Designing a minibinder for the transcriptional repressor NrdR

The target is the transcriptional repressor NrdR, with this sequence: MKCQICGHEETKVIDSRTTESSEAIRRRRECLKCKARFTTYERKEETPLMVVKKENLREPFDRSKIMDGLLRAVVKRQVSRQQLEDLIDDIEIELRNEFKYEVKASEIGEMVLKRLKKIDKVAYIRFASVYKDFDGPQEFVKELNKLK

The starting binder has this sequence: NDEELFKDILEIVEALKNGDISEGVRKFKKLLKKIKPKNPDDSKKEKKVLKLILALLQGFDPSAFKDFR

Computed backbone of the complex, before any changes:
Amino acid sequence: MKCQICGHEETKVIDSRTTESSEAIRRRRECLKCKARFTTYERKEETPLMVVKKENLREPFDRSKIMDGLLRAVVKRQVSRQQLEDLIDDIEIELRNEFKYEVKASEIGEMVLKRLKKIDKVAYIRFASVYKDFDGPQEFVKELNKLK
Amino acid sequence: NDEELFKDILEIVEALKNGDISEGVRKFKKLLKKIKPKNPDDSKKEKKVLKLILALLQGFDPSAFKDFR
């Protein structure tokens, strides 16, 4: 890490401790050239995943919006809340493993539908009927045929 | 006949709600043939039927769709 005082590119860590919240590692550093000491904090990179909607509207990923849609889709179905939580967890892991900063809302919807297909076909249809803008009956038939 | 049309729609929705996808698709295609417009550019009735099916799948009140006429 570069020294802010003299511009030397090498500094050493002389002490490391977790903060009281355990959310960061506090490090004392010393410049190898000018011996200036300073404190740095190492945190997990907070790269908020942004969802891109129609007309390029952007909002942070919010799992509660997906959960609300799923809860409506599973009304009177034998699908537990835990199954839905696990579904959303799997989607978040996949998105993070791809290192994306942005994802289209349509892509998230398809990821949900892919997983719902294996859980409950009726929930799949209900979620698709709200999430997708079917332009005509042939698009709906194509979607239903995915469940055969 | 609007009463027959509504009955056909309810049968499609019931099949789909029971997870009987093949039967739902078969009944839907049969209904689409019954309501096929003379002018192929006129899809208004087909889209209204689709919107009603989607609303019923979500549990919306069927009485709210008076504009099917």

All structures and binding effects here are model predictions, and experiments might show something different.

What happens when K44R swaps one positive side chain for another at binder Lys44, which has no stable contact with the target? Affinity is expected to stay about the same as for the parent sequence, the best design so far. Arg44 finds no lasting partner either, which probably explains the indifference, and the substitution is not kept.

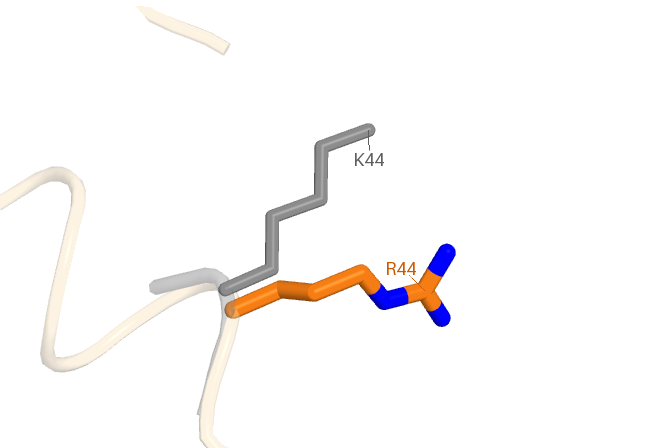
K44R is shown with no target residue near enough to draw; close-ups colour the old side chain gray, the new one orange and target residues blue. Each close-up shows one of several predicted models, with close polar atoms joined by dashes; the text counts only contacts that most of the models share.

How does a mutant with K17L, L50K and L54E fare? Binder Lys17 lies near the target's like-charged Arg126, Leu50 rests against target Gly136 and Phe140, and Leu54 meets target Ser129, Phe134 and Phe140. The combination is expected to reduce affinity sharply, and the binder can no longer be placed reliably on the target. Putting charges against aromatic rings, where they would have to shed water, probably outweighs any relief from repulsion, though the individual effects cannot be separated.

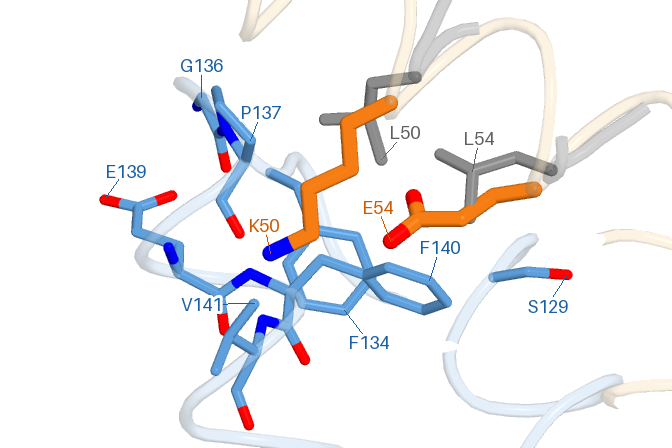
L50K and L54E are laid onto the parent's pose, near target residues including Ser129, Phe134, Gly136 and Phe140.

What about K47R, at a binder lysine that only grazes the target's Asp135? Predicted affinity is essentially unchanged. Arg47 keeps the positive charge and makes the same faint contact, so the two residues seem interchangeable here. The parent sequence stays.

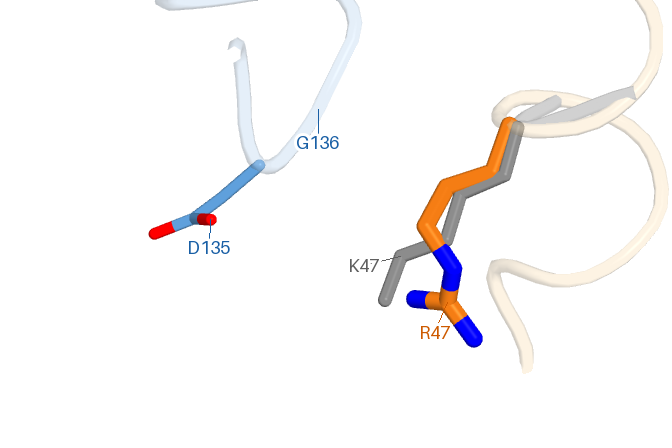
K47R is shown beside target Asp135 and Gly136.

Does A55K matter, given that binder Ala55 makes no sustained contact with the target? It is expected to leave affinity much as it is, and is not adopted. Lys55 also stays clear of the target, which may be why a long, charged side chain is tolerated. Nearby, binder Gln58 trades its hydrogen bond to target Ser129 for simple packing.

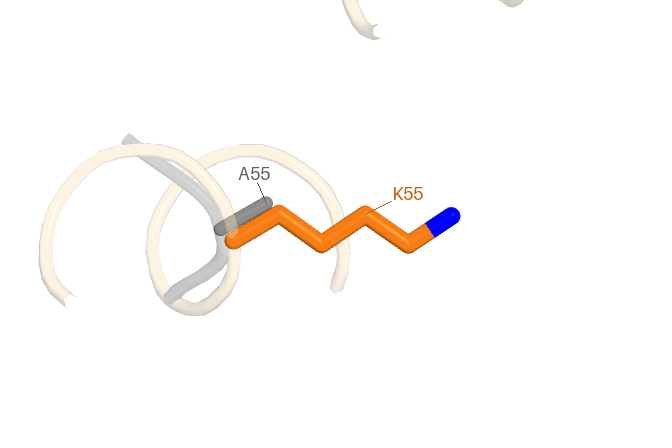
A55K is shown with no target residue within drawing range.

What follows from combining L16E, L32Y and E46Q? Binder Leu16 nestles against the target's Ile125, Phe140 and Leu144, while Leu32 and Glu46 both touch target Pro137. This mutant is expected to reduce affinity greatly, and it yields no dependable bound structure. A carboxylate facing hydrophobic side chains is a plausible cause, but the other substitutions may contribute.

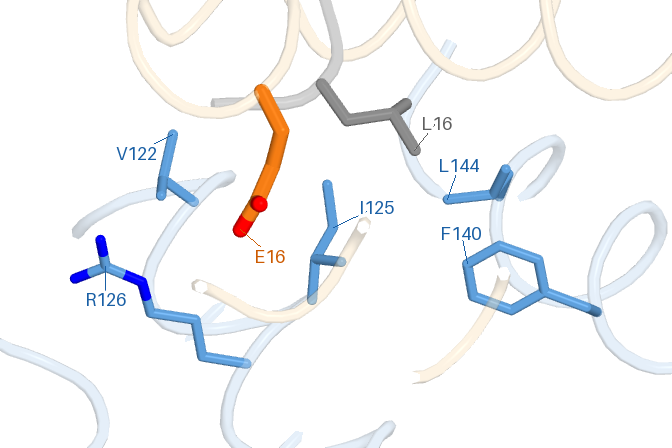
L16E is overlaid on the parent's pose, with target residues including Ile125, Phe140 and Leu144.

How do E46D, K47R and L54R work together? In the parent sequence, Glu46 touches target Pro137, Lys47 brushes Asp135, and Leu54 lies against Ser129, Phe134 and Phe140. The set is expected to reduce affinity. Asp46 still meets Pro137, Arg47 hydrogen-bonds to the backbone of target Asp135, and Arg54 does so to the backbones of target Ser129 and Lys132. Yet binder positions 54 and 16 both lose Phe140, and binder Leu57 loses target Ile125. The new hydrogen bonds apparently fail to repay the lost hydrophobic packing.

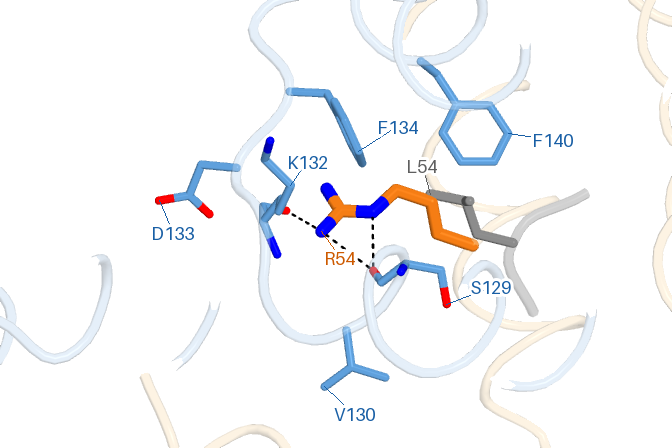
L54R is shown among target residues including Ser129, Lys132, Phe134 and Phe140.

What if K47E reverses the charge of binder Lys47, with its light touch on target Asp135? The reversal is expected to reduce affinity. Glu47 has no persistent contact with the target, and repulsion from the aspartate is the likely reason. That fits the tolerance for arginine, and it suggests that charge can matter even where contact is faint.

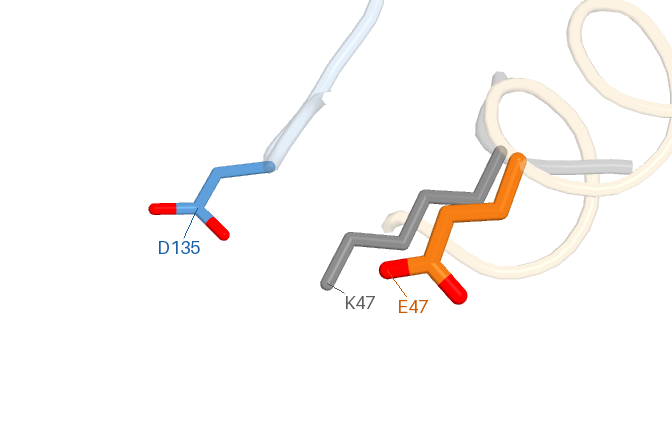
K47E is shown next to target Asp135.

How does the interface respond to L50F, which puts an aromatic ring where binder Leu50 meets target Gly136 and Phe140? The substitution is expected to reduce affinity. Phe50 keeps those partners and adds target Phe134 and Pro137, but binder Glu46 loses Pro137 and binder Leu54 loses Phe134. The ring seems to take over its neighbours' contacts, perhaps because the space is too tight for it.

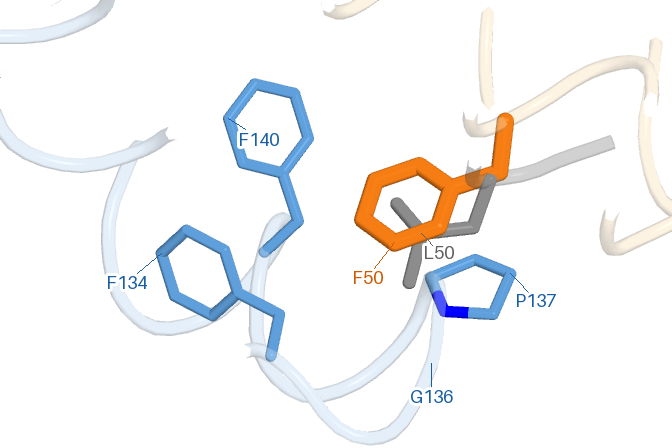
L50F is shown with target Phe134, Gly136, Pro137 and Phe140.

And what of F28Q, at a binder phenylalanine that lies against the target's Pro137, Phe140 and Val141? Here the change is expected to reduce affinity. Gln28 retains only Val141. Binder Leu50 picks up Pro137 and Leu57 picks up Phe140, but a polar amide is probably a poor replacement for a broad ring on this nonpolar surface.

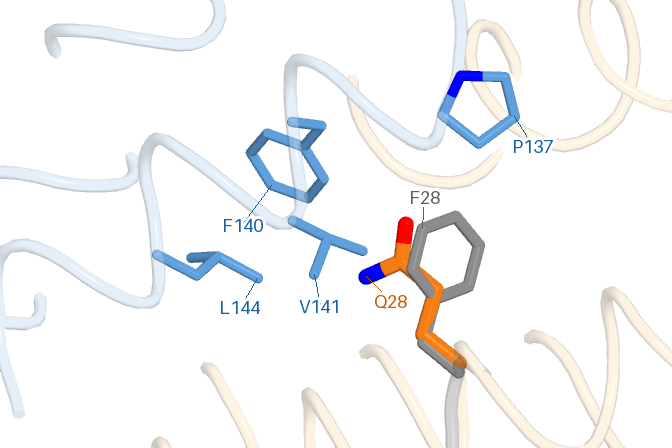
F28Q is shown with target Pro137, Phe140, Val141 and Leu144.

Where do L16Y, N18S and K29R lead? Binder Leu16 contacts target Ile125, Phe140 and Leu144, whereas Asn18 merely skims Val122 and Lys29 skims Val141. Together they are expected to reduce affinity severely, and the binder's placement becomes uncertain. Tyrosine may be too bulky for the leucine's site. Position 16 is the most engaged of the three, which makes it the natural suspect without proving it responsible.

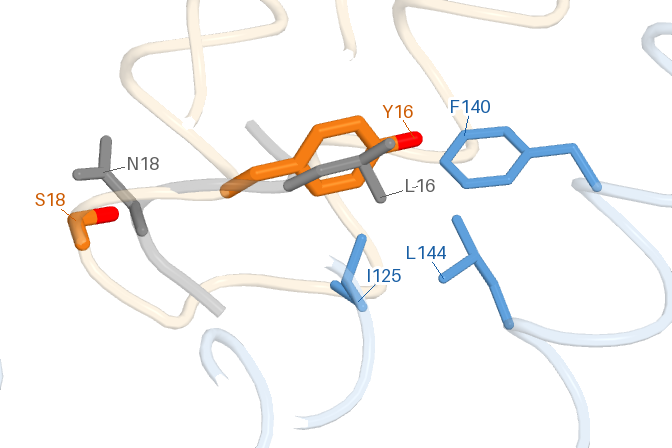
L16Y and N18S are shown with target Ile125, Phe140 and Leu144.

What is the net effect of I21F, L32S and Q58I? Binder Ile21 touches target Leu144 and Leu147, and Leu32 touches Pro137. Binder Gln58 hydrogen-bonds to target Ser129 and the backbone of Arg126, and also rests on Val130. Affinity is expected to remain about level, so the parent sequence stands. Phe21 now meets target Lys121, Val122 and Leu147, Ser32 hardly reaches Pro137, and Ile58 lies against Ser129 and Val130 without the hydrogen bonds. Gains and losses may cancel, but it appears that neither those bonds nor a leucine at position 32 is indispensable.

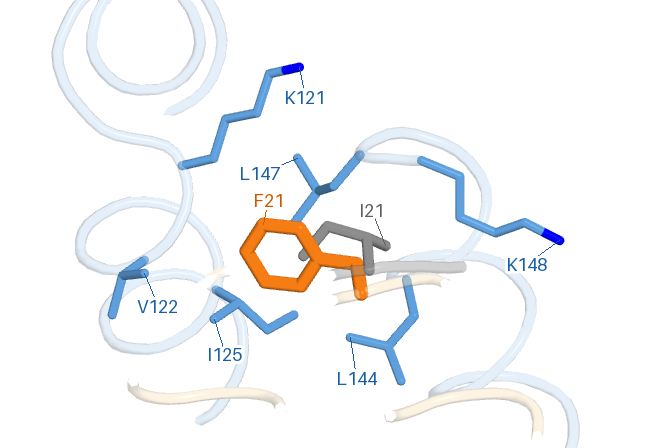
I21F is shown among target residues including Lys121, Val122, Leu144 and Leu147.

How does the binder take S22A, L32V and L50I? Its Ser22 just reaches target Lys148, Leu32 sits against Pro137, and Leu50 covers Gly136 and Phe140. These substitutions are expected to reduce affinity. Each new residue keeps the old partners, and Ile50 adds target Phe134. However, the binder shifts, gaining some contacts while its Leu16 loses target Phe140 and its Val25 loses Lys148. Branching next to the backbone at positions 32 and 50 may alter how the helices seat, though no single cause is established.

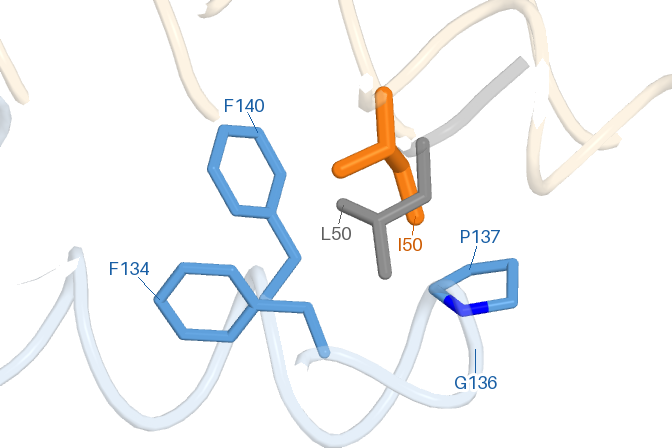
L50I is shown against target Phe134, Gly136, Pro137 and Phe140.

What do L16I, I21V and L32F do, all exchanging one hydrophobic residue for another? Binder Leu16 contacts target Ile125, Phe140 and Leu144, Ile21 contacts Leu144 and Leu147, and Leu32 contacts Pro137. The mutant is expected to reduce affinity. Ile16 loses Ile125, the shorter Val21 loses Leu144, and Phe32 finds nothing beyond Pro137. Binder Leu57 also slips from Ile125 to Phe140. Poorer coverage of the target's aliphatic side chains is a reasonable explanation.

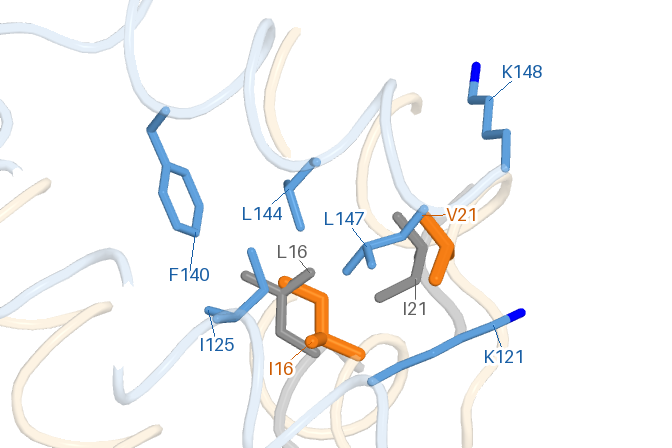
I21V and L16I are shown with target residues including Ile125, Phe140, Leu144 and Leu147.

What comes of L54I, which moves the side-chain branch of binder Leu54, the residue facing target Ser129, Phe134 and Phe140? It is expected to enhance affinity, and this mutant becomes the parent sequence. Ile54 itself keeps only Ser129, so its own contacts do not explain the gain. Elsewhere, binder Ile21 reaches target Lys121, Lys47 settles against Asp135, Ile53 meets Phe140, and Lys17 moves away from Arg126. Although binder Leu57 loses Ile125 and Gln58 loses its hydrogen bond to Ser129, the new shape may let the binder sit better overall.

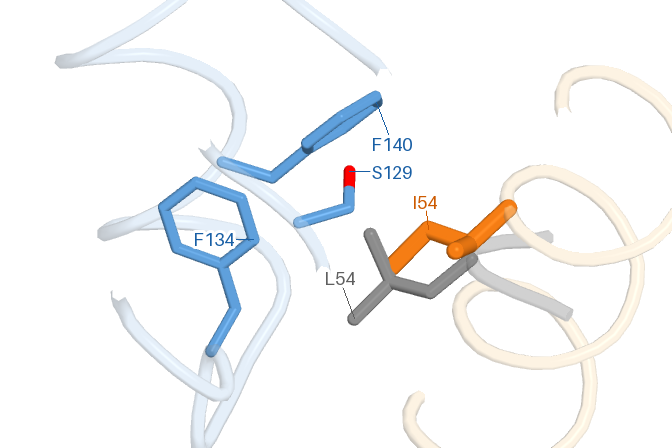
L54I is shown with target Ser129, Phe134 and Phe140.

With Ile54 in place, what do V25I, I53V and L57V bring? Binder Val25 touches target Leu144 and Lys148, Ile53 touches Phe140, and Leu57 hydrogen-bonds to the backbone of Arg126. The trio is expected to enhance affinity, and all three pass into the parent sequence. Ile25 extends to target Asn145, Val53 holds on to Phe140, and Val57 keeps the hydrogen bond while contacting Ile125. Binder Ile54 also gains Phe140 and Leu50 gains Pro137, although Lys17 is again near Arg126. Lengthening a side chain on the binder's second helix while trimming its third may give a closer fit, but the credit belongs to the group.

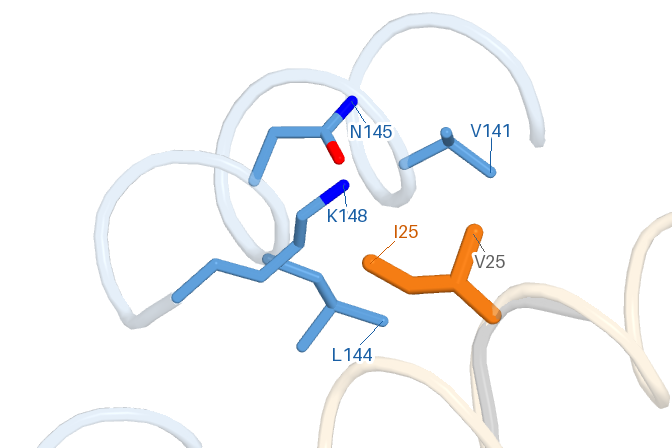
V25I is shown with target Val141, Leu144, Asn145 and Lys148.

How do I25M, E46Y and K47R compare with this parent sequence? Binder Ile25 lies against target Leu144, Asn145 and Lys148, Glu46 touches Pro137, and Lys47 now forms a salt bridge with Asp135. The mutant is expected to reduce affinity substantially, and is set aside. Met25 adds target Val141, Tyr46 stays on Pro137, and Arg47 keeps the salt bridge while also hydrogen-bonding to the Asp135 backbone. Meanwhile, binder Leu50 loses Pro137 and Ile54 loses Phe140. The larger side chains may disturb this central packing, though the contacts hardly account for so large a drop.

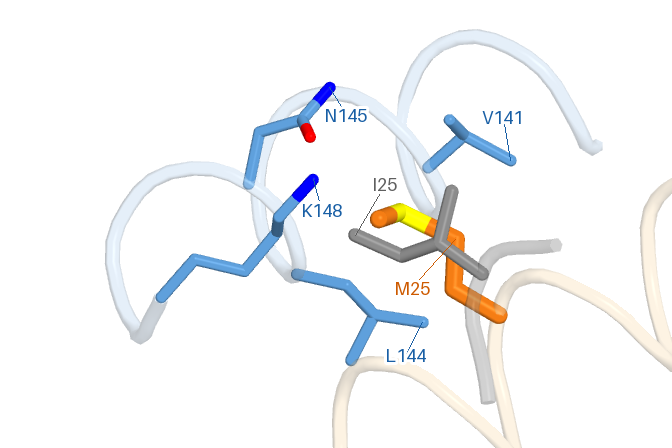
I25M is shown with target Val141, Leu144, Asn145 and Lys148.

The best design overall carries V25I, I53V, L54I and L57V. These substitutions are expected to enhance affinity greatly over the starting binder, and the interface is predicted with confidence. Its sequence is: NDEELFKDILEIVEALKNGDISEGIRKFKKLLKKIKPKNPDDSKKEKKVLKLVIALVQGFDPSAFKDFR

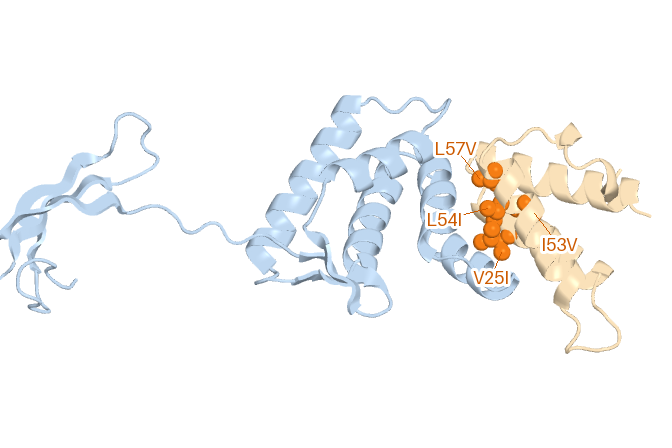
The whole final complex is shown with the target in pale blue, the binder in pale orange and the side chains that differ from the start as orange spheres.

The predictions favor a binder that closely covers the hydrophobic surface around the target's Phe140, from Ile125 and Pro137 to Leu144 and Leu147. Binder Leu16, Phe28, Leu50, Val53 and Ile54 surround Phe140, with Ile21 and Ile25 covering Leu144 and its neighbours and Val57 meeting Ile125. Single substitutions support an aromatic ring over an amide at binder position 28, leucine over phenylalanine at 50, and isoleucine over leucine at 54. The case for Leu16, Ile21, Ile25, Val53 and Val57 rests on combined changes. At the edge, the predictions favor a positive residue at binder position 47 facing target Asp135, while positions 44 and 55 tolerate the changes tried and positions 32 and 58 appear to have some latitude.

They disfavor an acid at binder position 47 and, judging from the combined mutants, charges at 16, 50 or 54 and extra bulk at 16. Added contacts or hydrogen bonds are no guarantee of higher predicted affinity when they come at the cost of neighbouring packing. What this target seems to want is nonpolar side chains sized to fit together around Phe140.